Nanobody design against a Halovivax SWIM-type domain-containing protein

Target, the SWIM-type domain-containing protein from Halovivax: MSATSPDNLGSCGDELAVRAATEAMIVVSKAPGMFDVYSGETAIYTVDLRQGACECPDAMYRGRECKHQIRVKQALGEESIPDGVRIDPTLARRHE

Starting nanobody, numbered sequentially along the chain: QVQLVETGGGLVQAGGSLRLSCAASGNIASLLLIGWFRQAPGKQRELVAAITSGGDTFYADSVKGRFTISRDNTKGSVYLQMNSLKPEDTAVYYCAADDYSIGGGLLSYWGRGTQVTVSS

A model of the two together, with the target as the first chain:
């Protein structure tokens, strides 16, 4: 499954990257390679970048990368932040 | 390196108010995101409030309308005004900040905490 399609074919990667960058989330270091993501009003999900895992229902139910994992990578500078959208104010300001 | 020190905790009766302060040392002008967290005995740490360098704020539902986070850019301090306190607000309150050198958006520096106790 290619993440680089030039068409808007409903790639989950592109939509998730936009949601990851635009939705309100606060990322906190927990342990080496592990982070807590405070998402929405009540949710705290642990992300393990080494295992590519997240505790959120979407990651557990669908078995694929979720917006929380992408947000952590964006905060670390390991994933690009989409252009042309209003970025969540709590995401890194150093990415221009 | 950023060092964070919380002050303003104490014992207060339900319905009362406290104002917590977070003072940062070092390169405070580089702090992009500062947050308050709390942890009660036997419970997980939870986010209470956060503020960006641009003044955008975030609050947990349990504290909306009662707590106000603010930032004094001239002093480099962040405050948490806590009104209408309830016994369930009893916890150690921690200030946390991002590391400007890593790119921001990741809270990685923590203070040692200040105790808030709300008696019924």
């Amino acid at each position: 499954m290619s993440a680089t399609s030039p068409d808007n074919l409903g790639s989950c990667g592109d939509e998730l990257a936009v949601r990851a960058a635009t939705e309100a989330m606060i990322v906190v270091s927990k342990a080496p390679g592990m982070f807590d993501v405070y998402s929405g009003e009540t949710a705290i999900y642990t992300v393990d970048l080494r295992q590519g895992a997240c505790e959120c229902p979407d990651a557990m139910y669908r078995g694929r990368e979720c917006k929380h994992q992408i947000r952590v990578k964006q905060a670390l500078g390991e994933e690009s932040i989409p252009d042309g959208v209003r970025i969540d104010p709590t995401l890194a300001r150093r990415h221009e | 390196q950023v060092q964070l020190v919380e002050t303003g905790g104490g014992l207060v009766q339900a319905g009362g108010s406290l104002r917590l302060s977070c003072a940062a040392s070092g390169n405070i002008a580089s702090l992009l995101l500062i947050g308050w967290f709390r942890q009660a005995p036997g419970k997980q740490r939870e986010l209470v409030a956060a503020i960006t360098s641009g003044g955008d704020t975030f609050y947990a539902d349990s504290v909306k309308g009662r707590f106000t986070i603010s930032r004094d850019n001239t002093k480099g301090s962040v405050y948490l005004q806590m009104n209408s306190l309830k016994p369930e607000d009893t916890a150690v309150y921690y200030c946390a900040a991002d590391d400007y050198s890593i790119g921001g958006g990741l809270l990685s520096y923590w203070g040692r905490g200040t105790q808030v106790t709300v008696s019924s």

All structures and binding effects here are model predictions, and experiments might show something different.

The first trial combined A50L in CDR2 with L106F and L107F in CDR3, and was predicted to leave the binder far less able to bind. Originally, A50 had grazed target I26, L106 had rested on target V27, V28 and F35, and L107 had lain against target I26 and V28 while forming backbone hydrogen bonds with V27 and S29. The variant could not be placed reliably on the target. Three larger side chains may have crowded this strand surface, though no single swap could be blamed. The starting sequence remained the working design.

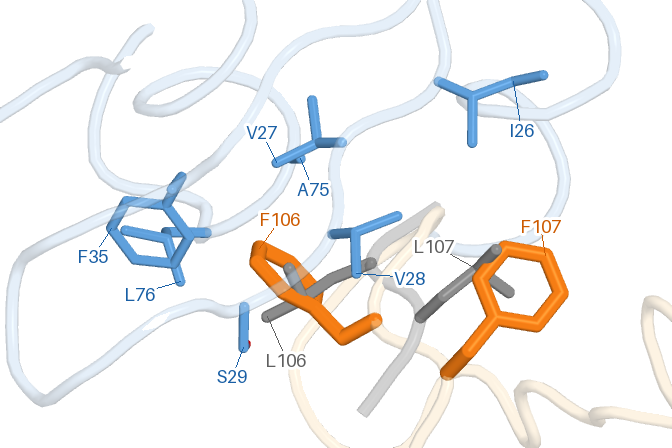
L106F and L107F near target I26 to S29, F35, A75 and L76, with old side chains gray, new ones orange and target residues blue. These views use one predicted model apiece and draw its polar contacts as dashes; a bond that most other predictions lack is treated as absent in the text.

With G105V in CDR3, predicted binding worsened. The glycine had sat lightly against target V27, A75 and T90 to A92. Valine leaned on target R93 instead, and binder F58 picked up target A24. The swap was dropped despite these new contacts, which suggested that a branched side chain fitted poorly where the loop ran so close to the target.

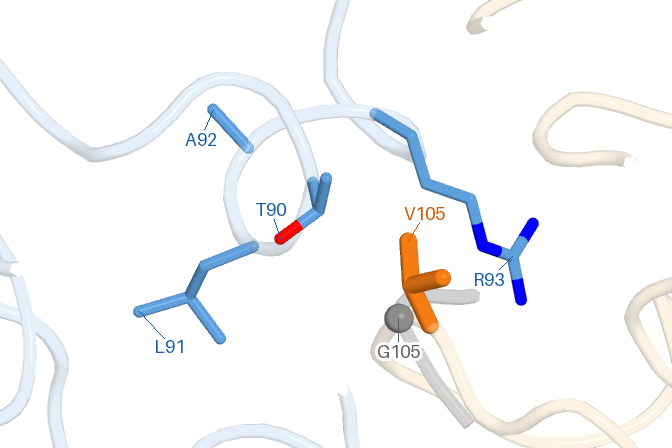
G105V beside target T90, L91, A92 and R93.

S108N, also in CDR3, was computed to be binding-neutral. Serine had only brushed target S29, whereas asparagine hydrogen-bonded to it. The bond may have done little more than replace one to water, and the swap was not kept.

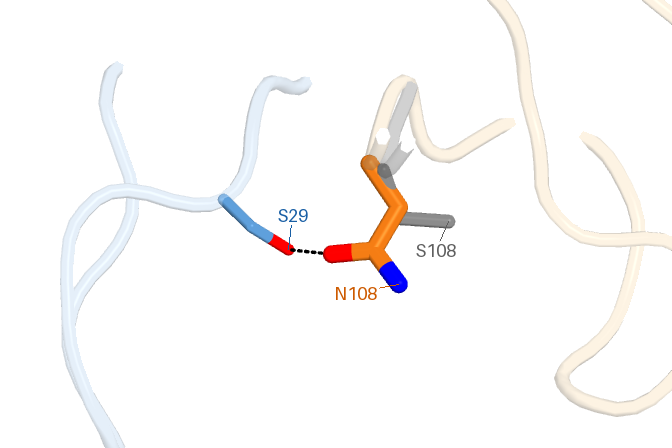
S108N beside target S29.

After G105Q, modelled binding was reduced. In place of glycine's light contacts, glutamine lay against target L91 and A92 and hydrogen-bonded to the A92 backbone. A flexible polar residue had now failed to help where a branched hydrophobic one had, so the likely difficulty was having a side chain there at all. G105 stayed.

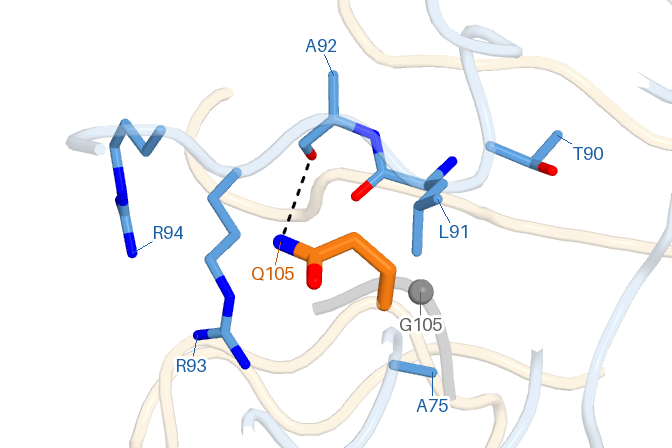
G105Q among target A75 and T90 to R94.

A variant carrying L32M in CDR1, D56E in CDR2 and L107K in CDR3 was predicted to bind less well. M32 reached target R93 where leucine had made no lasting contact, but E56 lost the aspartate's contact with target P89. K107 merely skimmed target S29, without leucine's hydrophobic contacts or backbone bonds. The binder shifted, gaining contacts at target I26 and S29 while binder L33 and T52 left target T90. Putting a charge on a hydrophobic patch was a plausible cause, but it was not tested alone. All three swaps were discarded.

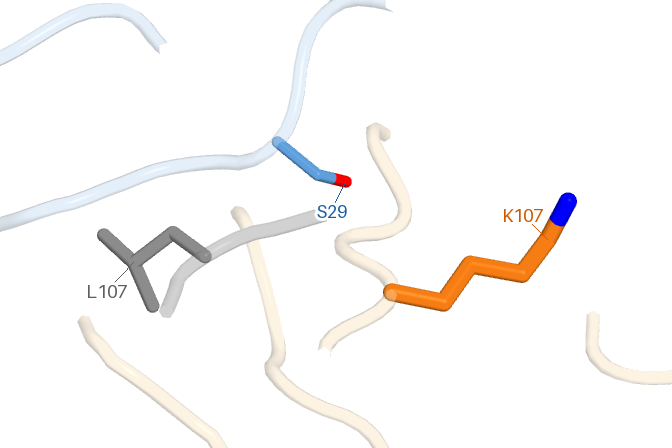
L107K near target S29, with the old binder laid onto the new pose.

Predicted binding held with Y100R in CDR3. Tyrosine had rested on target R94 and hydrogen-bonded to it, while arginine, which shares its charge, scarcely reached it. Binder I102 settled against target L76. Either that compensated or the tyrosine contact was worth little. The working design stayed as it was.

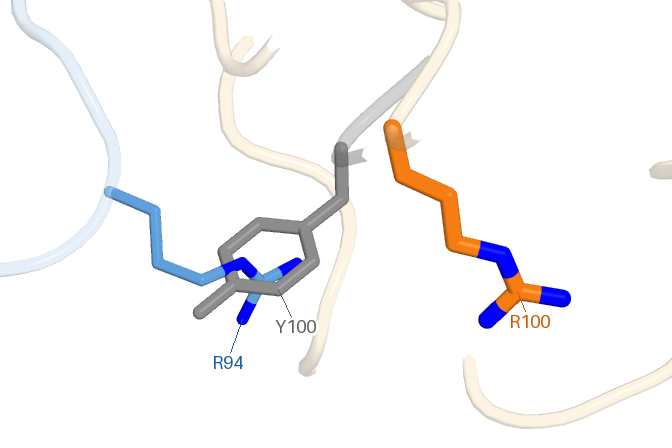
Y100R beside target R94.

F58R in CDR2 was a predicted gain for binding. Phenylalanine had made no consistent contact, but arginine lay against target A24 and I26. Its long, flexible stem probably reached surface that the rigid ring could not. Binder L32 also met target A92, and framework Q44 met target I44. This variant became the working design.

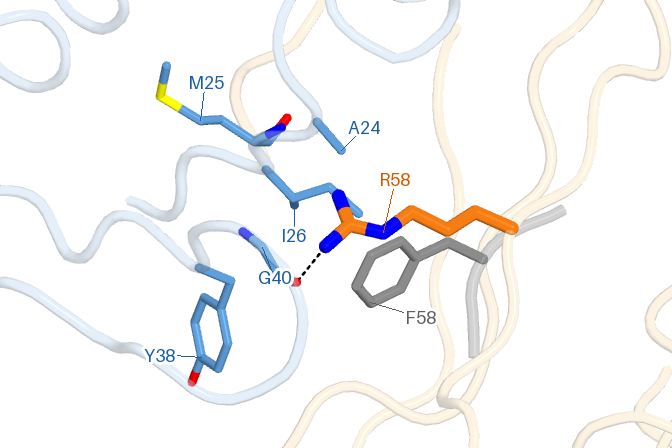
F58R near target A24, M25, I26, Y38 and G40.

Modelled binding after I102S in CDR3 was essentially unchanged. A faint contact with target L76 gave way to equally faint ones with A75 and R93, and binder L32 slipped off target A92. The large hydrophobic side chain seemed to contribute little. The swap was not adopted.

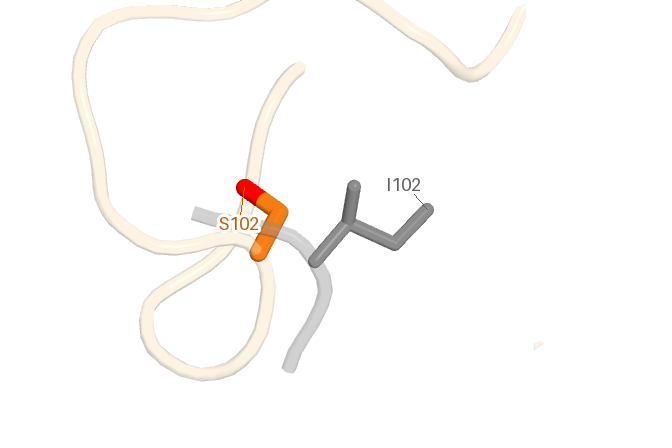
I102S, with no target residue close enough to be drawn.

L32Y in CDR1, together with G104P and S108A in CDR3, was expected to leave the binder better able to bind. Leucine had touched target A92, while tyrosine covered both T90 and A92 and hydrogen-bonded to the backbone of P89. P104 sat firmly on target A92, which glycine had only grazed, and may have stiffened the loop. A108 gave up a hydrogen bond that serine made to target S29 in the working design. Binder L106 also traded target V28 for A75. Better coverage of the target's P89 to A92 loop was a likely explanation, although the credit could not be divided. All three swaps entered the working design.

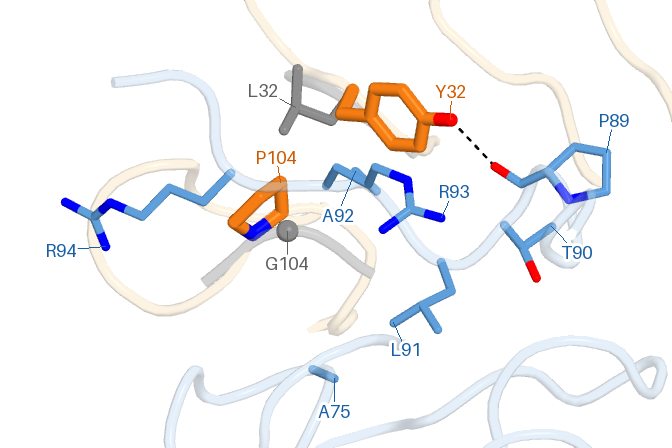
L32Y and G104P against target A75 and P89 to R94.

When G105Q was tried on this new background, predicted binding worsened sharply. Glycine had lightly touched target V27 and T90. Glutamine pressed on L91 and R93 and made a backbone hydrogen bond with A75. Binder R58 and P104 found new partners, but three contacts from the previous trial disappeared: binder Y32 with target T90, P104 with A92, and L106 with A75. Making room for the side chain apparently displaced its neighbors, so glycine was retained.

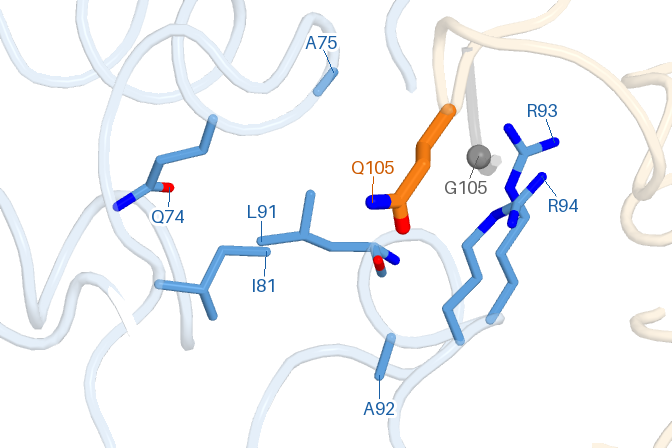
G105Q among target Q74, A75, I81 and L91 to R94.

L33F in CDR1 was a large predicted loss for binding. The ring kept leucine's contact with target T90 and added I26. However, binder Y32 moved from target T90 to R93, F37 lost target V28, and P104 lost target A92. The bulkier residue probably acted as a wedge, and the working design kept leucine.

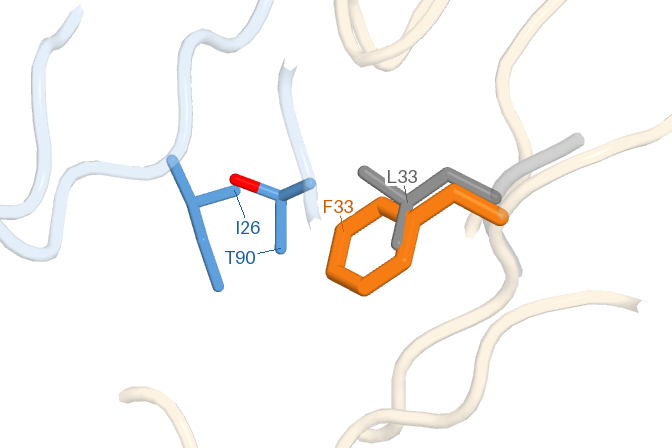
L33F beside target I26 and T90.

After I102V, computed binding stayed about level. Isoleucine had skimmed target A75 and L76, while the valine variant showed a backbone hydrogen bond to target R94. Such a bond needs no particular side chain, consistent with the earlier tolerance of serine here. The swap was set aside.

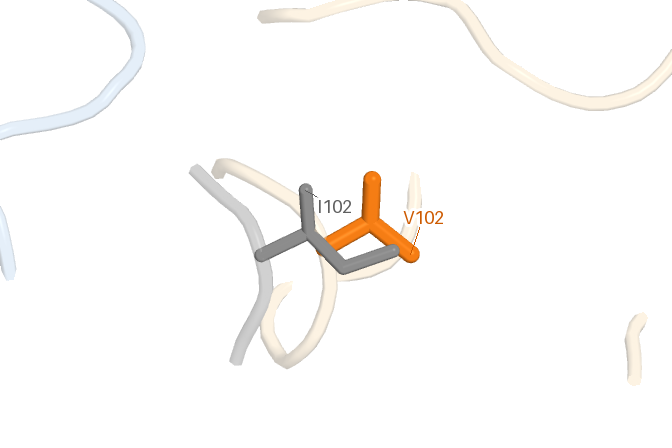
I102V, with no target residue within drawing range.

The Y59K variant, altered in CDR2, was predicted to be about as able to bind as the working design. Lysine offered a charge complementary to target E41, but like tyrosine it hardly touched that residue and formed no salt bridge. Binder D61 gained a backbone hydrogen bond to E41, while F37 lost target V28. Y59 was retained.

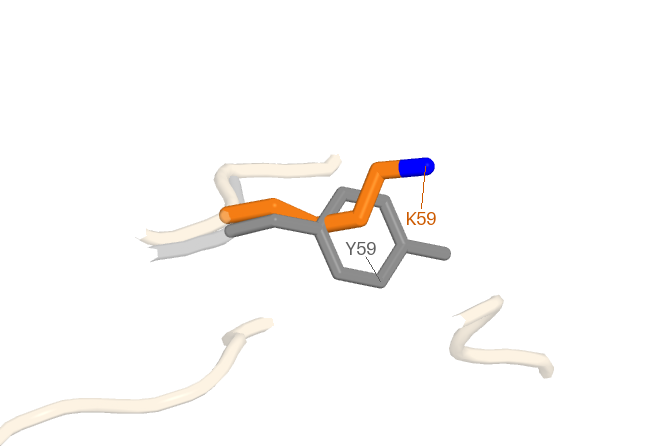
Y59K, with no target residue near enough to be shown.

With L106V in CDR3, predicted binding improved. Leucine had spread across target V27, S29, F35, A75 and L76. Valine kept only V27, F35 and A75, and binder F37 lost target V28. The contacts alone did not explain the gain. Valine may have fitted the hydrophobic pocket with less strain, and its preference for an extended backbone may have suited the strand pairing at neighboring binder L107. The swap joined the working design.

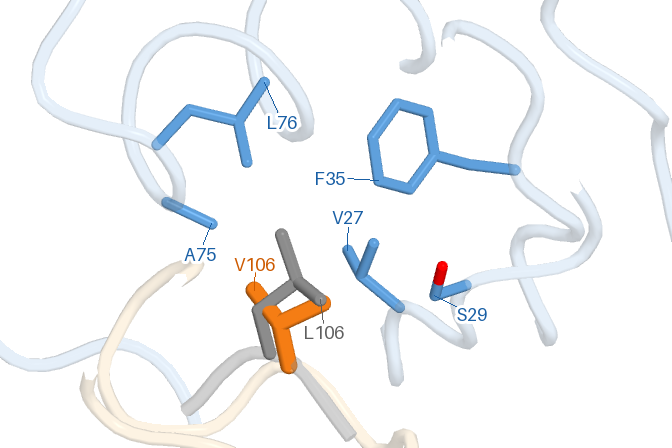
L106V against target V27, S29, F35, A75 and L76.

Together, L31H in CDR1, G54Y in CDR2 and Y100P in CDR3 were modelled as binding-neutral. Positions 31 and 54 had no lasting target contact before or after, and proline removed only a by now marginal contact with target R94. All three appeared peripheral, and none was carried forward.

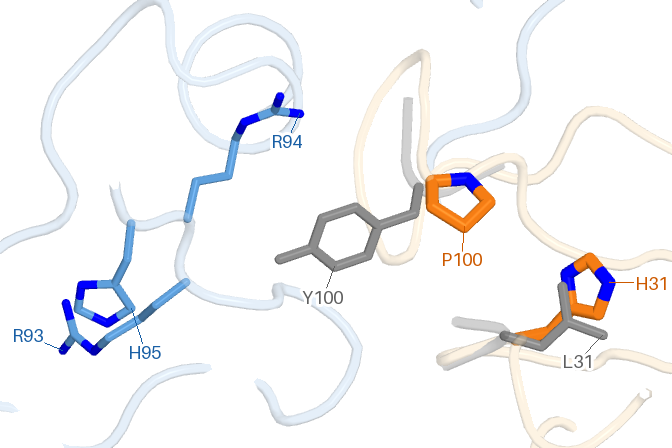
Y100P and L31H near target R93, R94 and H95.

Predicted binding after G54Y alone was also about the same. Neither glycine nor tyrosine engaged the target consistently, so the ring presumably stayed in solvent. The working design was unchanged.

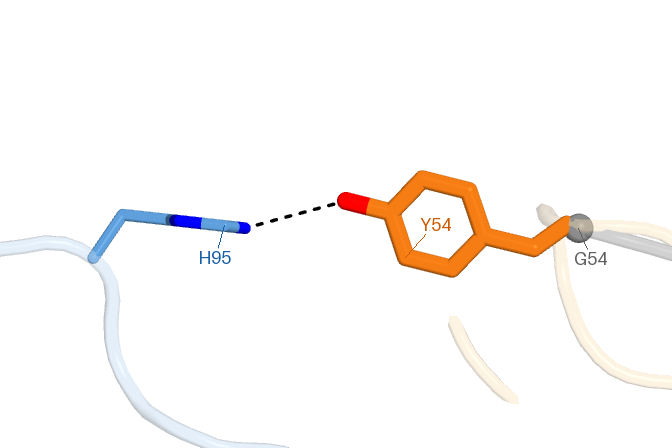
G54Y near target H95.

The CDR3 variant with S101D, I102F and V106Y was expected to be far less able to bind. D101 lost serine's slight contact with target R94 despite its favorable charge, and F102 lacked the backbone hydrogen bond to R94 that isoleucine made in the working design. Y106 kept target V27 and F35 but exchanged A75 for S29 and L76, while binder P104 came off target A92. An oversized residue at 106 would fit the earlier preference for valine over leucine, though the other swaps could have contributed. The set was dropped.

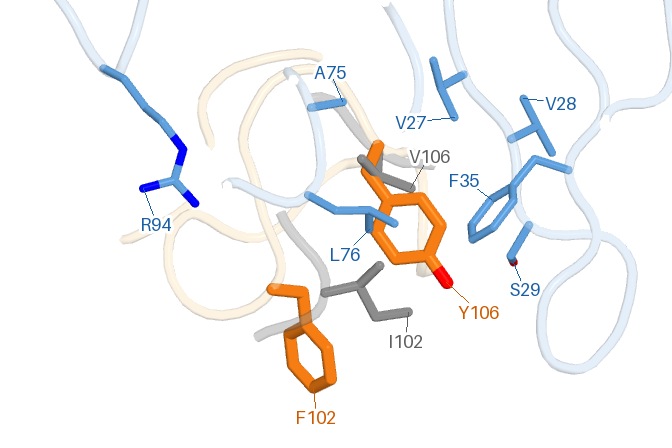
V106Y and I102F near target V27 to S29, F35, A75, L76 and R94.

With Y100P alone, computed binding held. The faint contact with target R94 vanished at no evident cost, which supported the view that this tyrosine was dispensable. The swap was not kept.

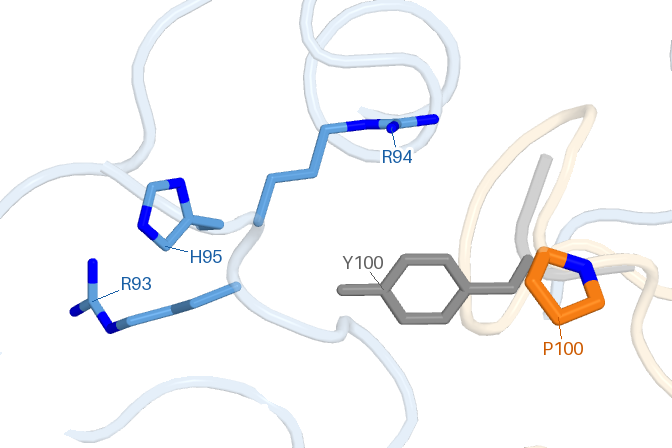
Y100P near target R93, R94 and H95.

S53R in CDR2 was predicted to be binding-neutral. Serine had no regular partner, and arginine just reached target E96 without forming a salt bridge. The encounter was probably too loose and exposed to matter, and serine stayed.

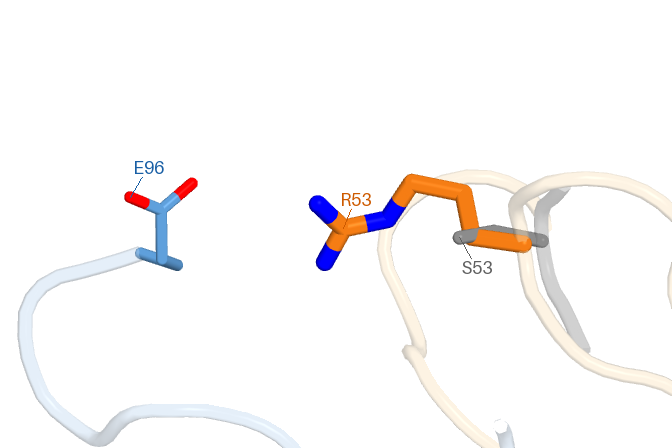
S53R near target E96.

The best design carried L32Y, F58R, G104P, L106V and S108A. It was predicted to bind far better than the starting nanobody, and its interface was modelled with confidence.

Final sequence: QVQLVETGGGLVQAGGSLRLSCAASGNIASLYLIGWFRQAPGKQRELVAAITSGGDTRYADSVKGRFTISRDNTKGSVYLQMNSLKPEDTAVYYCAADDYSIGPGVLAYWGRGTQVTVSS

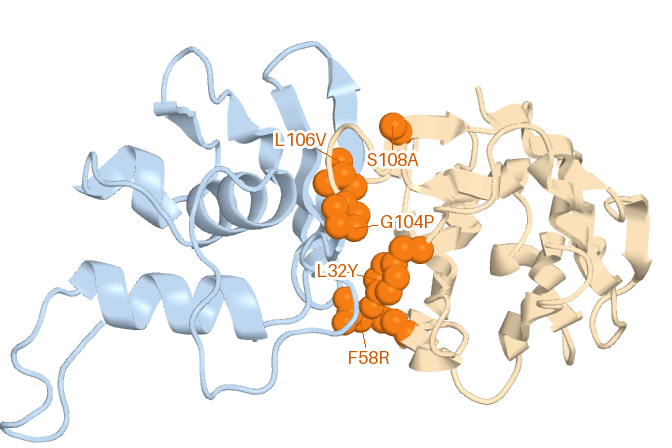
The final complex, with the target pale blue, the binder pale orange and the side chains that differ from the start as orange spheres.

Overall, the predictions favored a binder whose CDR3 paired with the target's I26 to S29 strand. Leucine at binder 107 covered target I26 and V28 while its backbone bonded to V27 and S29, and a compact hydrophobic valine at 106 met target V27, F35 and A75. Framework F37, R45, L47 and W110 supported these through target Y38, I26 and V28. The target's P89 to A92 loop was held by binder L33, T52 and D56, along with a hydrogen-bonding tyrosine at 32 and a proline at 104 that had arrived together. Position 58 favored a long, positively charged arginine, which in the final model touched target A24 and formed a salt bridge with D88.

The predictions argued against replacing glycine at binder 105 and against an aromatic ring at 33. Aromatics at 106 or 107 and lysine at 107 also looked unfavorable, though they were tried only in combinations. The swaps tried at 31, 53, 54, 59 and 100, and smaller residues at 102, made little difference. Near the center of the interface, a close fit that preserved neighboring contacts appeared to matter more than extra bulk.